# Editing a minibinder against a DUF721 domain-containing protein

The target is a DUF721 domain-containing protein from an Actinomycetota bacterium.

Target sequence: MKRVVTDFGDNGAMYAIHERWDEAVGSAISQHCRPRRLSKGELLVEVDHPGWATEVQYLEQDLLAKLVQLHPELDLRGIKVQVKRS

Starting binder: NMVVNPDEFDPYWFIVQVLKRIDRASTEELERLARDTKEVIPAIKRYFPEFLSDFQRLYEEILRRLRELN

All structures and outcomes here are computed predictions, not measurements.

## 1. Asp54Ser

Q: Is the Asp54Ser mutant of the binder predicted to strengthen or weaken binding?

A: Predicted to weaken it. In the binder's third helix, Asp54 lies against target Phe8 and Tyr15 and hydrogen-bonds to target Asn11 and Tyr15. With serine, probably too short for those bonds, the binder has no reliable placement. The starting design remains the baseline, the best design so far.

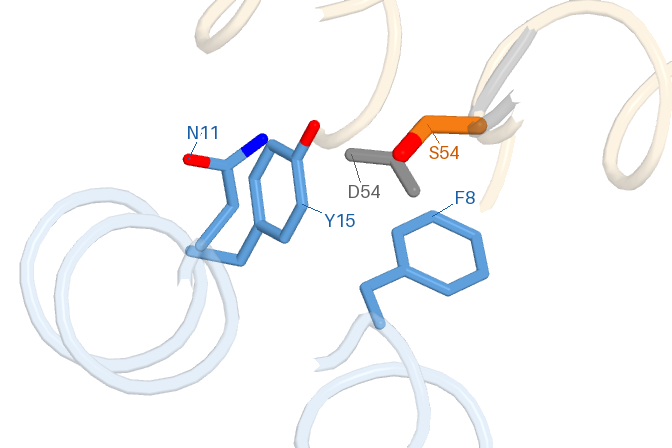
Asp54Ser laid onto the baseline pose near target Phe8, Asn11 and Tyr15, with the old side chain gray, the new one orange and target residues blue. These views use one predicted model apiece and draw its polar contacts as dashes; some don't hold up in repeat predictions, and the text doesn't count them.

## 2. Asp54Glu and Arg65Tyr

Q: With Asp54Glu and Arg65Tyr, would you expect a stronger or weaker binder?

A: Weaker, in the prediction, and uncertainly positioned. Binder Arg65 has no stable target contact, so suspicion falls on position 54, where glutamate keeps the charge but may overshoot aspartate's hydrogen-bond partners.

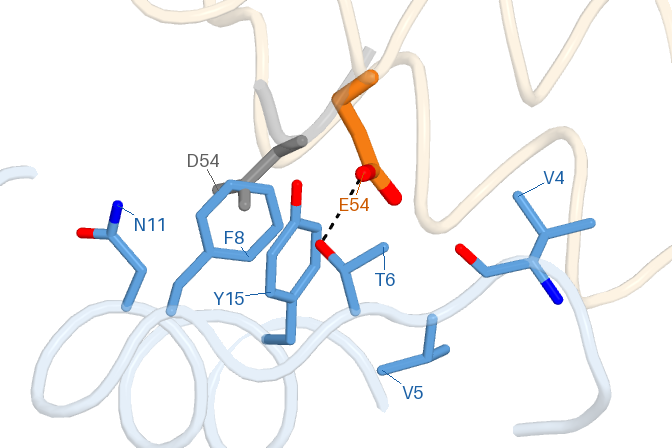
Asp54Glu near target Phe8, Asn11 and Tyr15.

## 3. Arg21Gln and Phe51Val

Q: What happens to predicted binding with Arg21Gln and Phe51Val?

A: It likely goes up. Position 21, in the binder's first helix, has no lasting contact either way, and loop position 51 only grazes target Asn11 and Tyr15 before and after. Elsewhere, hydrogen bonds appear from binder Asp10 to target His18 and from the binder's Glu50 backbone to target Asn11, while binder Val16 and Lys20 lose some packing. The binder may be settling differently, but neither edit can be credited alone. Both enter the baseline.

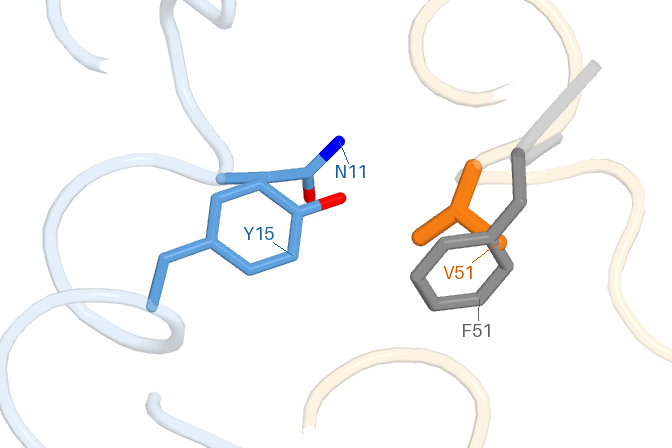
Phe51Val beside target Asn11 and Tyr15.

## 4. Glu8Tyr and Phe9Ile

Q: Are Glu8Tyr and Phe9Ile predicted to strengthen or weaken binding?

A: Predicted to weaken it greatly. In the baseline's loop, Glu8 forms a salt bridge with target Lys84, and the backbones of Glu8 and Phe9 hydrogen-bond to target Arg34 and Arg36, respectively. The mutant finds no convincing fit. Tyrosine removes the charge, and either edit could distort the loop.

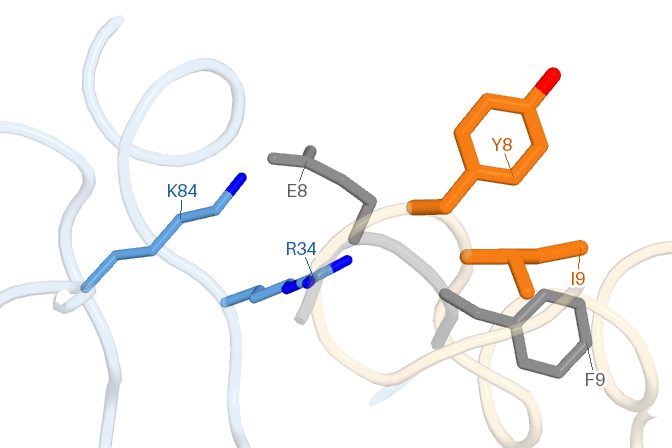
Glu8Tyr and Phe9Ile near target Arg34 and Lys84.

## 5. Asp10Asn, Ile15Gln and Leu19Phe

Q: Would you expect Asp10Asn, Ile15Gln and Leu19Phe to give a stronger or weaker binder?

A: Far weaker, as modelled, with no dependable pose. In the baseline, Asp10 bonds to target His18, Ile15 rests on target Phe8 and Tyr15, and Leu19 meets target Met1, Val4 and Phe8. Lost charge, a polar group against aromatic rings or added bulk could each be responsible.

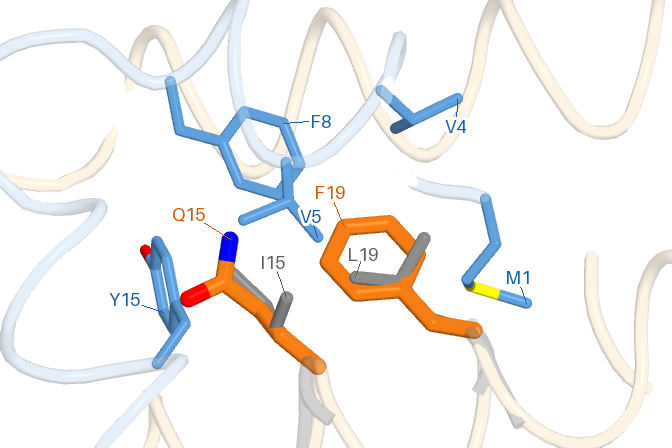
Leu19Phe and Ile15Gln laid onto the baseline pose near target Met1, Val4, Phe8 and Tyr15.

## 6. Trp13Arg

Q: What happens to predicted binding in the Trp13Arg mutant?

A: It likely goes down. Both residues only brush target His18 from the first helix, so the contacts do not explain the drop.

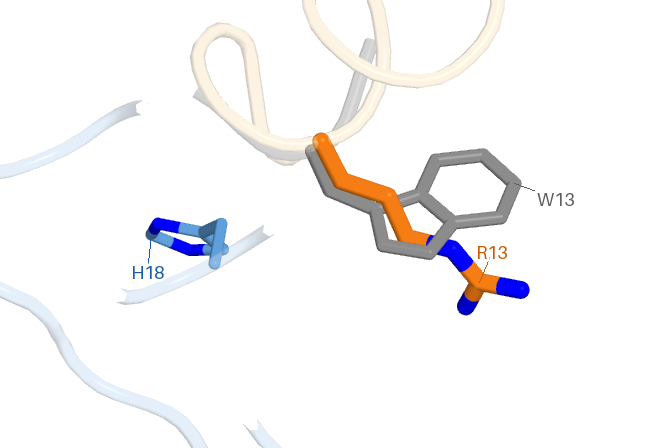
Trp13Arg beside target His18.

## 7. Glu8Gln and Lys20Asn

Q: Are Glu8Gln and Lys20Asn predicted to strengthen or weaken binding?

A: Predicted to weaken it. Binder position 8 trades its salt bridge with target Lys84 for a hydrogen bond and loses its backbone bond to target Arg34. Position 20 loses a faint contact with target Glu19, although binder Trp13 gains packing against target His18. Removing either complementary charge may be the cost.

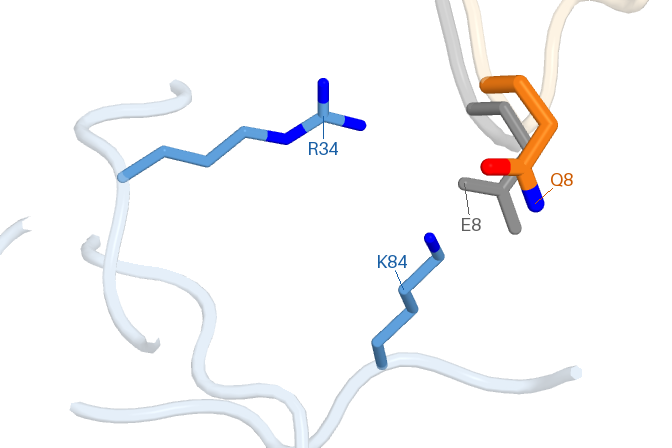
Glu8Gln near target Arg34 and Lys84.

## 8. Ile22Leu

Q: If Ile22Leu were made, would you expect a stronger or weaker binder?

A: Neither; the prediction is comparable to before. These similar side chains in the first helix both lack persistent target contacts. The baseline keeps isoleucine.

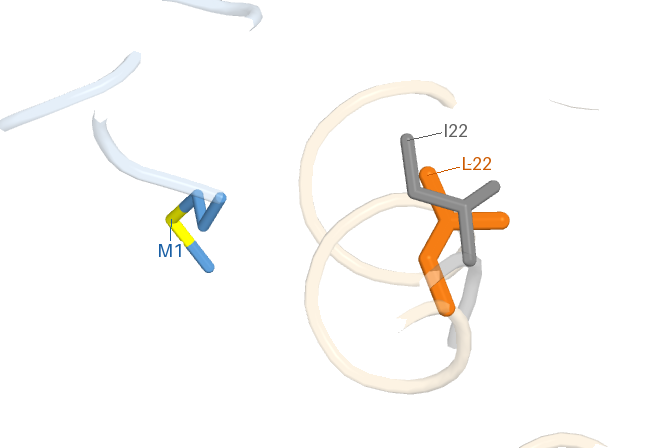
Ile22Leu with target Met1.

## 9. Tyr12Lys

Q: What happens to predicted binding in the Tyr12Lys mutant?

A: It likely falls sharply. Tyr12, in the binder's first helix, nestles against target Asn11, Met14, Tyr15 and His18. With lysine, no reliable complex emerges, suggesting that a flexible, charged chain cannot replace the broad ring.

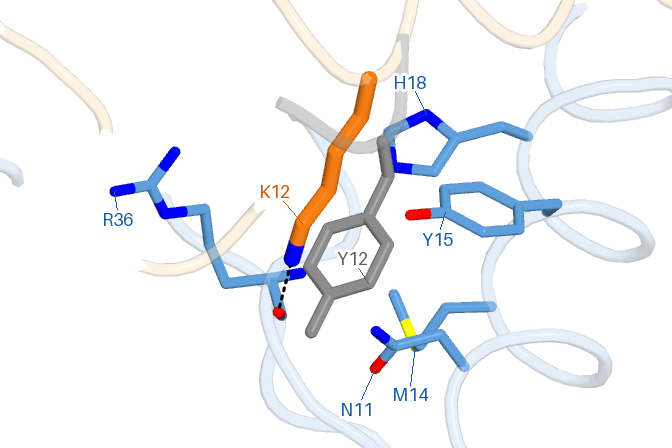
Tyr12Lys among target Asn11, Met14, Tyr15 and His18.

## 10. Asp23Asn, Phe48Leu and Glu61Asp

Q: Are Asp23Asn, Phe48Leu and Glu61Asp predicted to strengthen or weaken binding?

A: Predicted to weaken it greatly, leaving the pose uncertain. In the baseline, Asp23 grazes target Met1, Glu61 leans on target Val4, and loop residue Phe48 has no stable target contact. Shortening Glu61 may cost packing, or Phe48 may support the binder's fold; the effects cannot be separated.

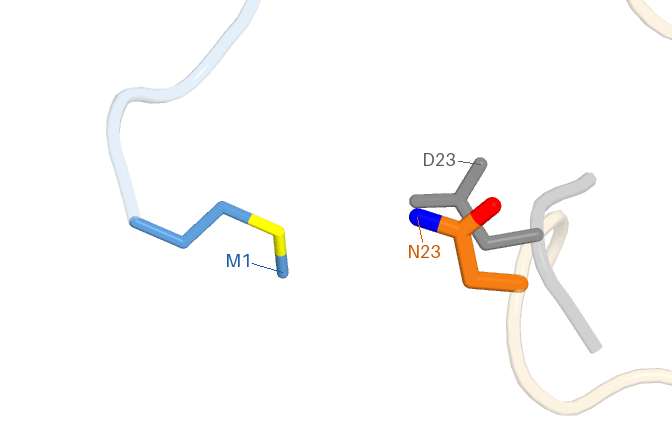
Asp23Asn near target Met1.

## 11. Tyr12Phe, Glu50Asn and Leu69Arg

Q: With Tyr12Phe, Glu50Asn and Leu69Arg, would you expect a stronger or weaker binder?

A: Neither; predicted binding is comparable. Binder Phe12 keeps tyrosine's packing partners, suggesting that the ring matters more than the hydroxyl. Position 50 keeps its backbone bond to target Asn11, and position 69 remains unengaged. These edits are not carried forward.

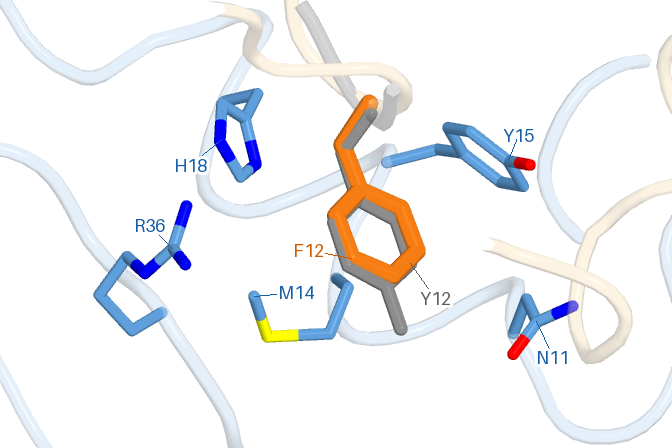
Tyr12Phe among target Asn11, Met14, Tyr15 and His18.

## 12. Val16Ala

Q: What happens to predicted binding in the Val16Ala mutant?

A: It likely goes down. Valine, in the first helix, touches target Tyr15 and Glu19, whereas alanine meets target His18 and Glu19. Binder Ile15 loses target Phe8, and binder Leu19 loses target Met1 and Val4. The helix may shift, at a cost that outweighs gains such as a salt bridge from binder Asp10 to target Arg34.

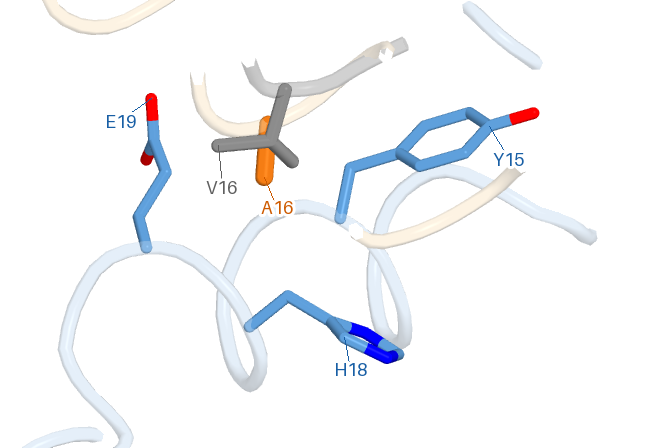
Val16Ala near target Tyr15, His18 and Glu19.

## 13. Asp54Ala and Glu61Tyr

Q: Are Asp54Ala and Glu61Tyr predicted to strengthen or weaken binding?

A: Predicted to weaken it greatly, with no trustworthy placement. Alanine cannot make aspartate's side-chain hydrogen bonds to target Asn11 and Tyr15, and tyrosine may crowd target Val4, where glutamate rests. Either could contribute.

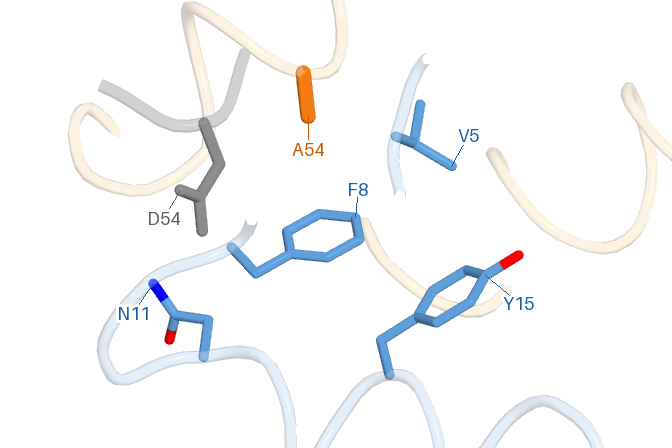
Asp54Ala near target Phe8, Asn11 and Tyr15.

## 14. Ile15Val

Q: If Ile15Val were made, would you expect a stronger or weaker binder?

A: Stronger, by the prediction. Both residues sit against target Phe8 and Tyr15, so the contacts leave the gain unexplained, though the smaller valine may fit those rings more easily. Val15 joins the baseline.

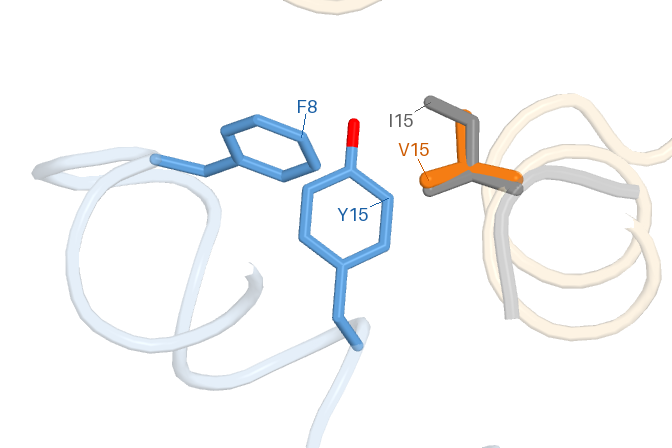
Ile15Val beside target Phe8 and Tyr15.

## 15. Glu8Asp, Lys20Arg and Glu50Asn

Q: What happens to predicted binding with Glu8Asp, Lys20Arg and Glu50Asn?

A: It likely goes up. Binder Asp8 preserves the links to target Arg34 and Lys84. Where lysine only skims target Glu19, arginine forms a salt bridge with it and hydrogen-bonds to its backbone. Binder Asn50 adds a hydrogen bond to target Asn11, and binder Trp13 settles against target His18. Arginine is a plausible contributor, since mutant 11 includes Glu50Asn without a gain, but no edit is isolated. All three enter the baseline.

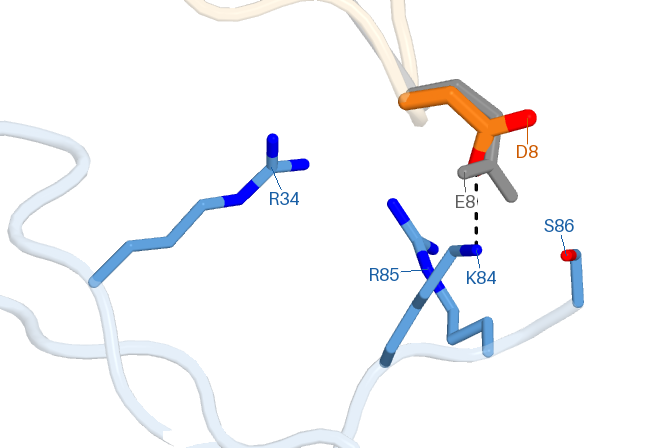
Glu8Asp near target Arg34 and Lys84.

## 16. Asp10Trp and Arg20His

Q: Are Asp10Trp and Arg20His predicted to strengthen or weaken binding?

A: Predicted to weaken it greatly. Binder position 10 leaves target His18 to lie against target Arg34, and binder Pro6, Asp8 and Phe9 lose backbone bonds to the target's strand, perhaps because tryptophan displaces the loop. Binder His20 touches target Met1 and hydrogen-bonds to target Glu19, but the salt bridge is gone.

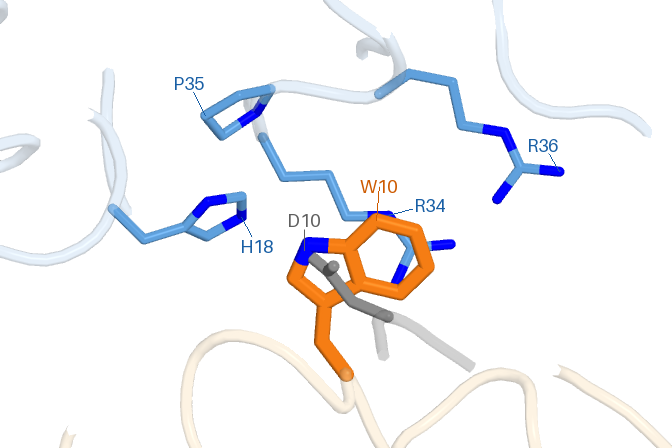
Asp10Trp near target His18, Arg34 and Arg36.

## 17. Pro6Phe and Val51Phe

Q: With Pro6Phe and Val51Phe, would you expect a stronger or weaker binder?

A: Far weaker, as modelled. Binder positions 6 and 9 lose backbone bonds to target Arg36, as does binder Asp7 to target Arg34. Position 51 now presses on target Tyr15 as well as Asn11. Proline's rigidity may hold the loop in shape, or the restored ring at 51 may tilt the binder.

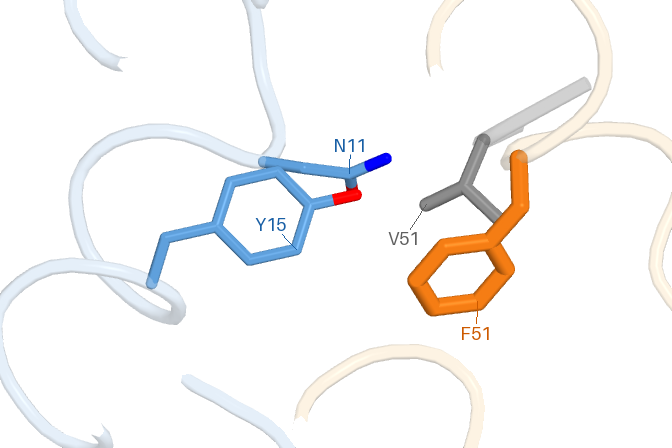
Val51Phe beside target Asn11 and Tyr15.

## 18. Val15Ala, Val16Ala and Val51Phe

Q: What happens to predicted binding with Val15Ala, Val16Ala and Val51Phe?

A: It likely drops steeply. Binder position 15 loses target Phe8, position 16 moves from target Tyr15 to His18, and position 51 from target Asn11 to Tyr15. Despite new contacts elsewhere, binder residues 6 to 8 lose their backbone bonds to the target's strand. Altered helix packing may pull the loop away.

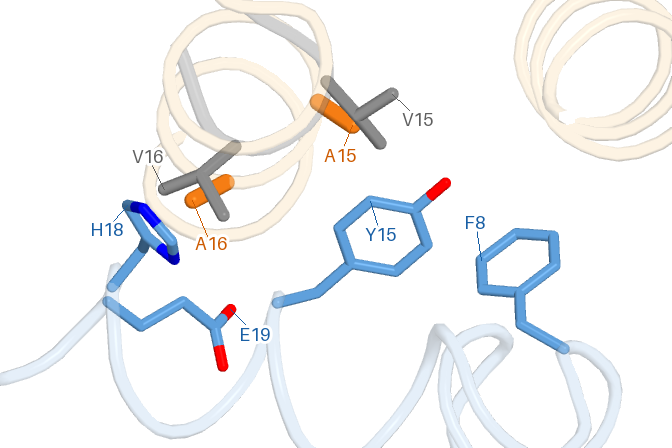
Val15Ala and Val16Ala near target Phe8, Tyr15, His18 and Glu19.

## What this target wants

Mutant 15 is the best design, with a confidently modelled interface and far better predicted binding than the start. It carries Glu8Asp, Ile15Val, Lys20Arg, Arg21Gln, Glu50Asn and Phe51Val.

Final binder: NMVVNPDDFDPYWFVVQVLRQIDRASTEELERLARDTKEVIPAIKRYFPNVLSDFQRLYEEILRRLRELN

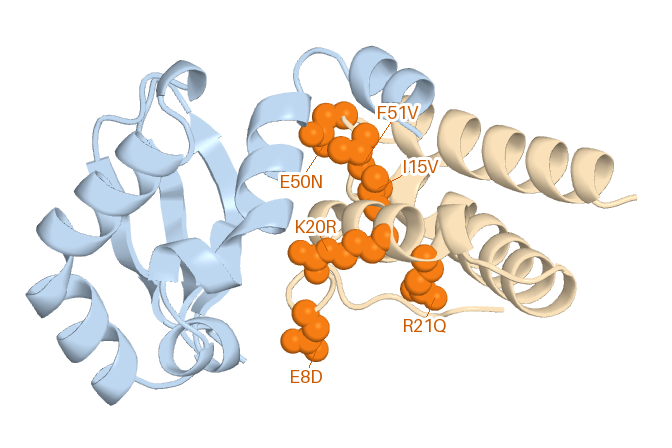
The final complex, with the target pale blue, the binder pale orange and side chains that differ from the start as orange spheres.

Against the target's helical surface around Phe8, Tyr15 and His18, the predictions favor an aromatic ring at binder position 12, tryptophan at 13, valines at 15 and 16, and leucine at 19. They favor aspartate at 54 for hydrogen bonds to target Asn11 and Tyr15; every mutant replacing it fares worse.

Along the target's strand, they favor a binder loop at positions 6 to 9 whose backbone bonds to target Arg34 and Arg36. Combined edits also point to an acid at 8 for target Lys84, aspartate at 10 for target His18, arginine at 20 for target Glu19, and asparagine and valine at 50 and 51 beside target Asn11.

The predictions disfavor lysine at binder position 12, arginine at 13 and alanine at 16 and, less certainly, an uncharged residue at 8 or bulky rings at 6, 10 and 51.